# Fitting an antibody Fv to a lipocalin-family protein

The target is a lipocalin/cytosolic fatty-acid binding domain-containing protein from Neoheterodontei, or possibly one domain of it: MKDLVGKWKLDWDRNDNFEEYLKAVGLNILFRKAGKAVVPTEVIEQVDDDTWSLYVTASVRHSHLKFRFGEEVHETTMDGRKCVSTFSVNDDGVLVQYQRSLNPSVPDTVITRKRSSSNLFIQEYEAVGTKVKSTRKFIRLES

The starting antibody Fv: VH: QVQLQESGAELVRPGASVKLSCKASGYNSIPYYINWVKQRPGQGLEWIGNILPVLDRTNYNQKFKDKATLTVDKSSNTAYIQLSSPTSEDSAVYYCTRFTLYDRYWGQGTTLTVSA VL: DIQLTQSPALMSASPGEKVTMTCSASSSVKYVYWYQQKPRSSPKPWIYLTSKLASGVPARFSGSGSGTSYSLTISSMEAEDAATYYCQQKSNGVLTFGGGTKLELK

Modelled complex:
């Protein structure tokens, strides 16, 4: 988990299938095209022994989650969905976010974050029950 | 409190299908892998495979791919292992587990005896 | 798949003796976990992340290692430490256990 700490920017050229993911969670074509063009920065920090922080910025939008493993956190996603997320870390060191949609007609999402190398982490989105997956690659930013 | 409650001991004849259960409680089991581990009498531990309930995703030890089928009923928070065509080699204690980077939870184990 | 080889398979120690057992991996692994198992009981988490003691584990236990070579040490054997110890790792979605070291009180 600590190996994910840092500031990370989406590598625009390695954002696979994200438009199809957005379609699966109910975004219309205008919002899908807008969402595909966004290049977010993610900051992961440990706040204290039990508390973690995920800060996501993209253009003028931002979100900030403070979370403890296993505890629910309410959020509005960058694309506007109201969700309740639960974070855990599996025994491979992969951060898992189960993002439950408060709209029952919209699929839940599983988001995984795994450090692939010192300067690369891989984020995967999967819309539950649809088998639609998106792989997004983030590059470490020097502060 | 995290609890993994396994089904009771079973005695079956060779070839009779058998399905063992593991009920999770005290946490939201949906986003966590459930592992299954086999231990024959006087022998070591063998990982059979796991299942992730939220995605219905399974991973199998190749040794057990044709022997074990892992399923889950999300509404009851219960994971299952089904053993095909049991033989005396399948007589063992079967554990379900929930492993995270920081936590290791084990069920109490289910003894399966495949009689001659 | 990564194989874990535990040595020795069987050992004895008198009260007060230092005990060391090993877990060797066929290729490099990130962490090793250890379990203590007594007869008719499920394995108990003992050491996690190679060197961190699980809750309730006596301070006489320690774990160390990196790469392919890992060990569990008891600084001074006590009668209650007689048990079988298993090491475990996970790599590429595959879990493997060592064959176990049975520690008997002499």

The site is a stretch of target strands carrying Val89, Val96, Tyr98, Val110 and Glu126, with loops contributing Phe69, Val128 and the acidic pair Asp91 and Asp92. Binder residues are marked VH or VL, and numbering runs sequentially along each chain. All structures and effects on binding here come from computation rather than experiment. Each round mutates the best design so far, called the reference.

## 1. VH Leu55Phe

VH Leu55, in CDR-H2, rests against target Val110, Glu126 and Val128. What does an aromatic ring do here?

Result: Computed binding goes up, and the variant becomes the reference. Phenylalanine meets the same residues and probably covers the valines more fully. The gain comes even though VH Val54 leaves target Tyr98 and VL Lys30 loses its salt bridge to target Asp3.

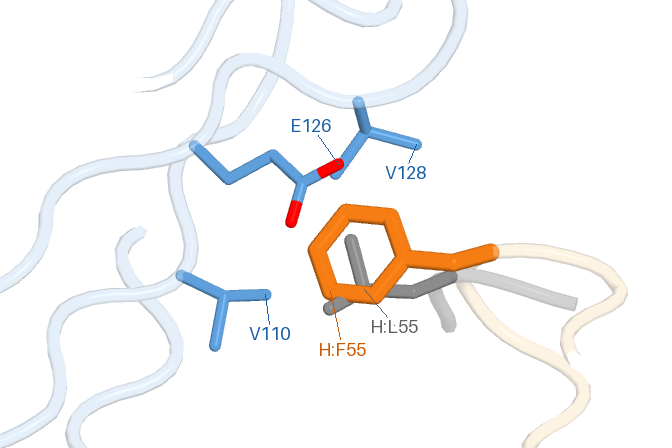
VH Leu55Phe beside target Val110, Glu126 and Val128, with the old side chain gray, the new one orange and target residues blue. These views use one predicted model apiece and draw its polar contacts as dashes; a bond that most other predictions lack is treated as absent in the text.

## 2. VH Tyr33Ala/Val54Leu and VL Val94Ser/Leu95Val

VH Val54 touches target Val110 and Val128, and VL Leu95 grazes target Asp91, while VH Tyr33 and VL Val94 have no stable partner on the target. How does replacing all four fare?

Result: The variant scores far below the reference and is dropped. It cannot be placed reliably on the target, so no single mutation can be blamed.

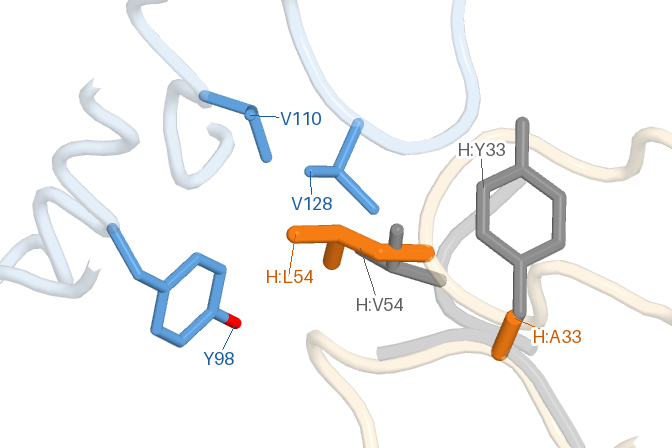
VH Val54Leu/Tyr33Ala overlaid on the earlier pose, near target Tyr98, Val110 and Val128.

## 3. VH Ile30Pro

VH Ile30, in CDR-H1, lies against target Thr86 and Ser88. What follows when proline restricts the backbone here?

Result: The mutation is predicted to be beneficial and is kept. VH Pro30 sits against target Tyr98, while VH Asn28 gains contact with that ring and a hydrogen bond to target Thr86. Proline may favor a loop shape that faces the tyrosine.

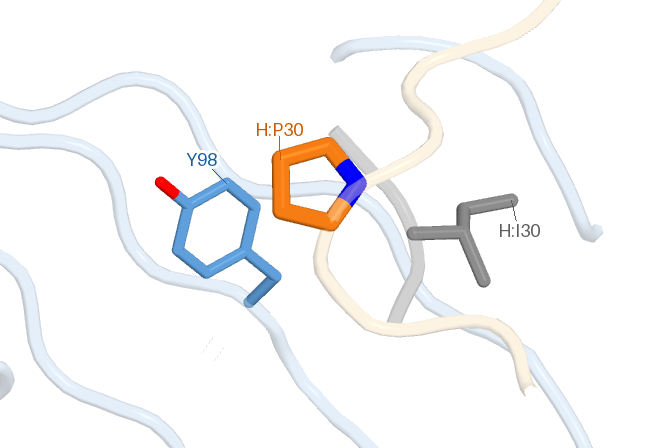
VH Ile30Pro beside target Tyr98, with the old binder overlaid on the new pose.

## 4. VH Val54Ser/Arg57Lys/Leu101Ser and VL Lys90Tyr

VH Val54 covers target Val110 and Val128, and VH Leu101 meets target Val89 through packing and a backbone hydrogen bond. VH Arg57 and VL Lys90 form salt bridges with target Glu126 and Asp92, respectively. What happens when they all change?

Result: Computed binding goes down sharply, and the reference stays. No dependable pose emerges, but losing hydrophobic side chains and a positive charge together is a plausible cause.

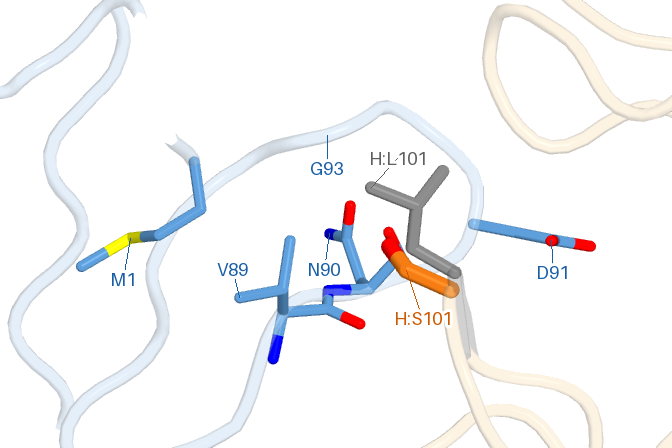
VH Leu101Ser overlaid on the earlier pose, among target Met1, Val89, Asn90, Asp91 and Gly93.

## 5. VH Phe55Asn/Phe99Asn/Thr100Phe/Leu101Arg

VH Phe55 covers target Val110, Glu126 and Val128. In CDR-H3, VH Phe99 brushes target Asp91, VH Thr100 skims target Val89 through Asp91, and VH Leu101 lies on target Val89. How does this redistribution of polar and nonpolar groups rank?

Result: It ranks far lower and is discarded. The binding geometry is uncertain, though polar groups at VH 55 and 101 would probably suit the target's valines poorly.

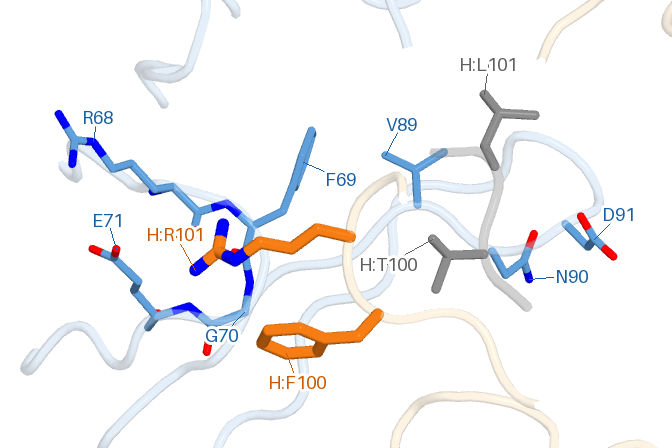
VH Leu101Arg/Thr100Phe overlaid on the earlier pose, near target Phe69, Val89, Asn90 and Asp91.

## 6. VH Phe99Leu

VH Phe99 makes only glancing contact with target Asp91. What is the effect of exchanging its ring for a branched chain?

Result: The mutation is predicted to be strongly deleterious and is not kept. Leucine still grazes Asp91, but CDR-H1 contacts shift: VH Pro31 gains target Val96 and Val110, VH Tyr32 leaves target Ser88, and VH Asn28 leaves target Thr86 and Tyr98. The ring may help position the binder's loops.

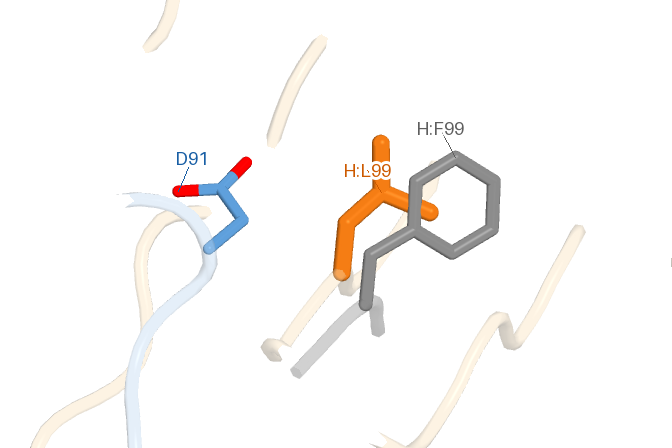
VH Phe99Leu beside target Asp91.

## 7. VH Pro31Arg/Tyr32Ser/Phe55Arg/Tyr102Leu

VH Pro31 touches target Tyr98, VH Tyr32 meets target Ser88, VH Phe55 covers the patch around target Val110, and VH Tyr102 leans on target Phe69 and Val89. What comes of altering all three heavy-chain loops?

Result: The design scores well below the reference, which stands. There is no trustworthy pose to inspect, but removing aromatic rings and bringing arginines to largely nonpolar surfaces could both contribute.

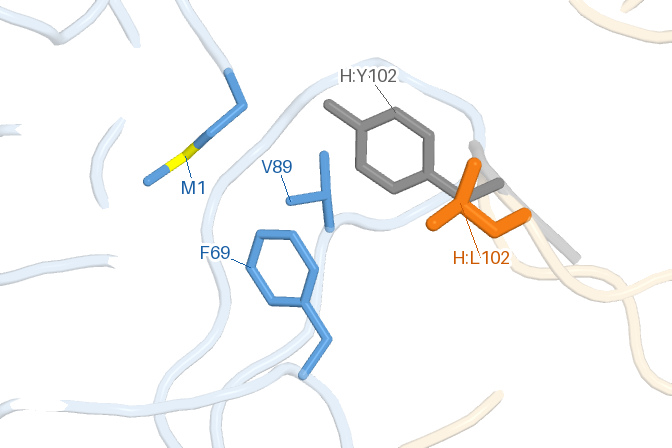
VH Tyr102Leu overlaid on the earlier pose, near target Met1, Phe69 and Val89.

## 8. VL Lys90Thr

VL Lys90, in CDR-L3, lies along target Asp91 and Asp92 and forms a salt bridge with the latter. How does a short, neutral, polar residue compare?

Result: Computed binding goes down, so lysine stays. Threonine touches and hydrogen-bonds to target Asp91, VL Asn92 gains a backbone hydrogen bond to target Asp92, and CDR-H1 contacts shift. The new bonds apparently cannot replace a positive charge beside this acidic loop.

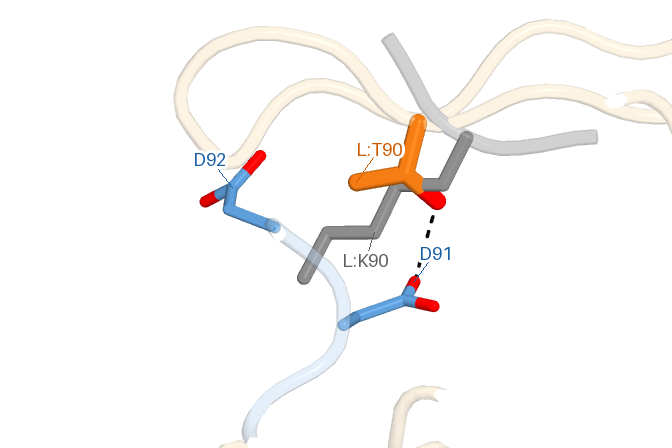
VL Lys90Thr beside target Asp91 and Asp92.

## 9. VH Phe99Trp

VH Phe99 only just reaches target Asp91. What does a larger ring bring?

Result: The variant ranks much lower and is set aside. Tryptophan presses against Asp91, VL Lys90 gains a salt bridge to that same residue, and VH Leu101 adds a backbone hydrogen bond to target Asn90. However, VH Tyr102 leaves target Phe69 and VH Asn28 loses its contacts, so the extra bulk may displace neighboring loops.

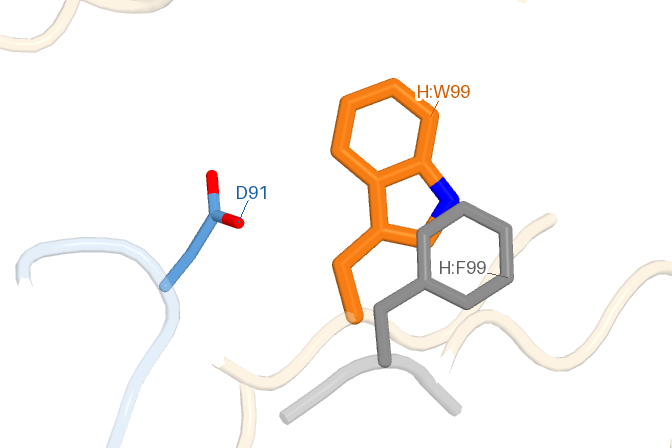
VH Phe99Trp beside target Asp91.

## 10. VH Tyr33Ala/Val54Ile/Phe55Leu and VL Lys30Ser

VH Val54 and Phe55 share target Val110 and Val128, VL Lys30 brushes target Asp3, and VH Tyr33 makes no lasting target contact. Where does this combination land?

Result: It scores below the reference and is dropped. VH Ile54 additionally reaches target Tyr98, but VH Leu55 misses target Val128, and neither VH Ala33 nor VL Ser30 engages the target. Giving up the ring at VH 55 probably contributes, in line with round 1.

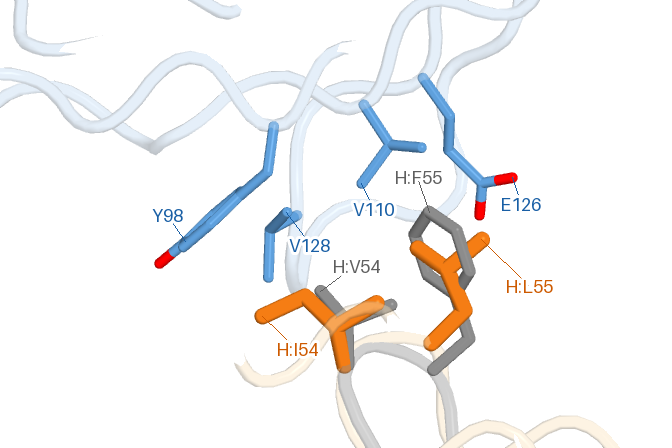
VH Val54Ile/Phe55Leu beside target Tyr98, Val110, Glu126 and Val128.

## 11. VH Pro31Val/Tyr33Ala/Asp56Gly and VL Val94Thr

VH Pro31 rests on target Tyr98, whereas the other three residues have no persistent contact with the target. What do these mutations do together?

Result: The variant ranks higher and becomes the reference, with all four carried forward. VH Val31 spans target Val96, Tyr98 and Val110, while the other new residues still make no stable contact. VH Phe99 settles against target Asp91, and VH Leu101 adds a backbone hydrogen bond to target Asn90.

Broader hydrophobic coverage by valine is a reasonable explanation, but no variant isolates it. VH Asn28 loses its contacts here too, so that loss alone is unlikely to explain the earlier declines.

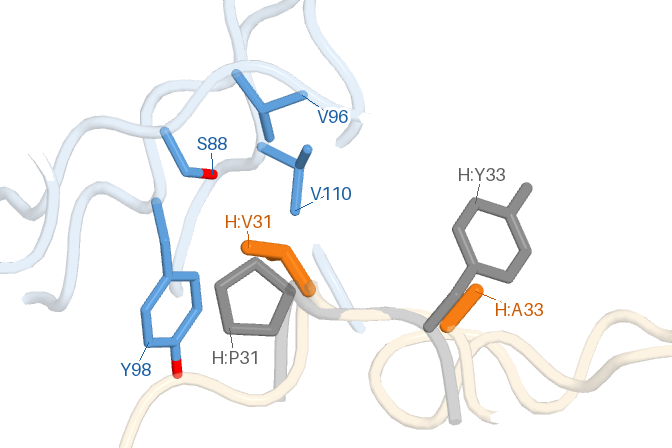
VH Pro31Val/Tyr33Ala near target Ser88, Val96, Tyr98 and Val110.

## 12. VH Phe99Tyr

VH Phe99 now lies against target Asp91. What difference does an added hydroxyl make?

Result: The mutation is predicted to be deleterious, and phenylalanine remains. Tyrosine keeps the same contact, while VL Lys90 gains a salt bridge to target Asp91 and loses its packing against target Asp92. These contacts do not clearly explain the decline.

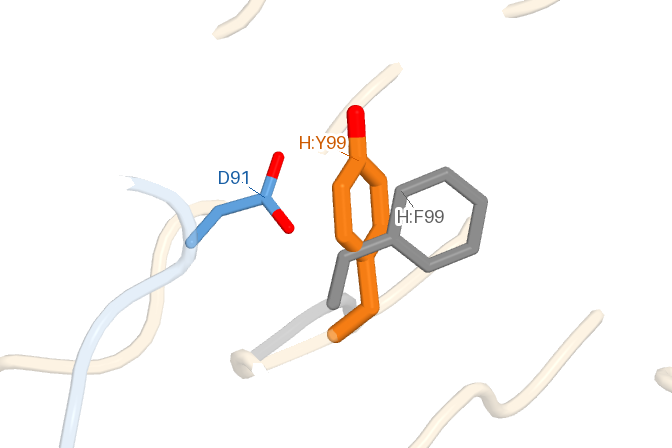
VH Phe99Tyr beside target Asp91.

## 13. VH Ser29Thr/Tyr32Trp and VL Tyr33Phe/Lys90Phe

VH Ser29 grazes target Tyr98, and VH Tyr32 rests on target Ser88. VL Tyr33 brushes target Asp91, and VL Lys90 pairs with target Asp92. How does a more hydrophobic set perform?

Result: Computed binding goes down steeply, leaving the reference in place. VL Phe90 touches both target aspartates but cannot form a salt bridge. VH Thr29 and Trp32 make only light contact, VL Phe33 has no stable contact, and the CDR-H3 gains of round 11 disappear. The missing charge probably contributes, as in round 8.

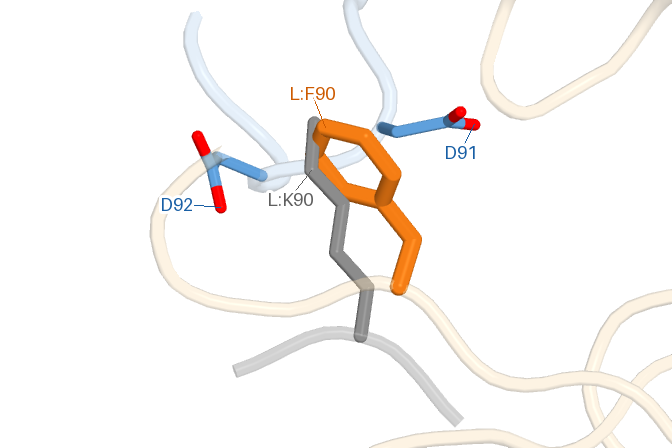
VL Lys90Phe beside target Asp91 and Asp92.

## 14. VL Leu95Pro

VL Leu95, in CDR-L3, lightly touches target Asp91. What does proline do in this loop?

Result: The mutation is predicted to be roughly neutral and is not adopted. Proline makes no lasting target contact, and VL Lys90 loses its packing against target Asp92 but keeps the salt bridge, which may be the more important interaction.

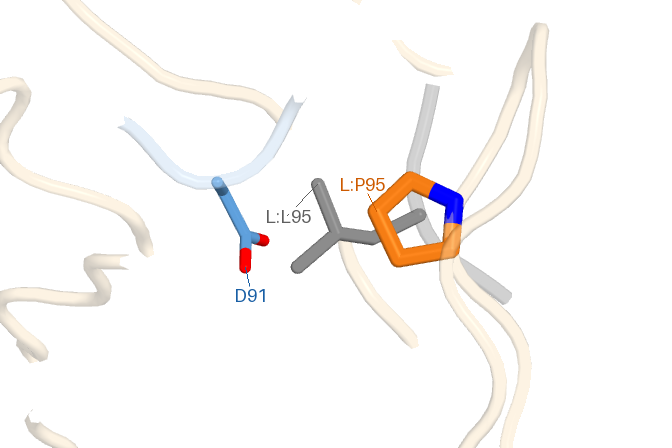
VL Leu95Pro near target Asp91.

## The final design

The best design comes from round 11 and ranks far above the start, with a confidently predicted interface. It carries VH Ile30Pro/Pro31Val/Tyr33Ala/Leu55Phe/Asp56Gly and VL Val94Thr.

Its sequence: VH: QVQLQESGAELVRPGASVKLSCKASGYNSPVYAINWVKQRPGQGLEWIGNILPVFGRTNYNQKFKDKATLTVDKSSNTAYIQLSSPTSEDSAVYYCTRFTLYDRYWGQGTTLTVSA VL: DIQLTQSPALMSASPGEKVTMTCSASSSVKYVYWYQQKPRSSPKPWIYLTSKLASGVPARFSGSGSGTSYSLTISSMEAEDAATYYCQQKSNGTLTFGGGTKLELK

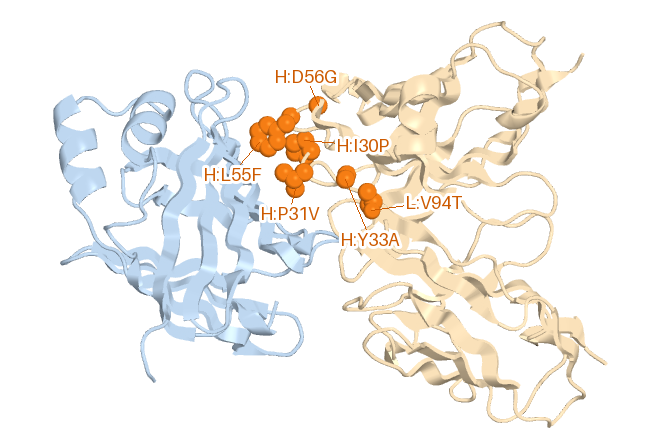
The final complex, with the target pale blue, the binder pale orange and side chains that differ from the start as orange spheres.

## What does this target want from a binder?

The predictions favor nonpolar cover over target Val96, Tyr98, Val110 and Val128. Phenylalanine at VH 55 and proline at VH 30 each have support from a single mutation, and valines at VH 31 and 54 complete the patch.

At the acidic residues, they favor positive charge, most clearly VL Lys90 beside target Asp92. VH Arg57 pairs with target Glu126 and VH Arg104 with target Asp91, although neither is tested alone.

In the modelled CDR-H3, VH Leu101 makes backbone hydrogen bonds to target Val89 and Asn90, and VH Tyr102 covers target Phe69 and Val89. VH 99 appears to need a close fit, since phenylalanine outranks leucine, tryptophan and tyrosine.

The predictions argue against resizing that ring, neutralizing VL Lys90, or replacing several hydrophobic contact residues with polar ones at once.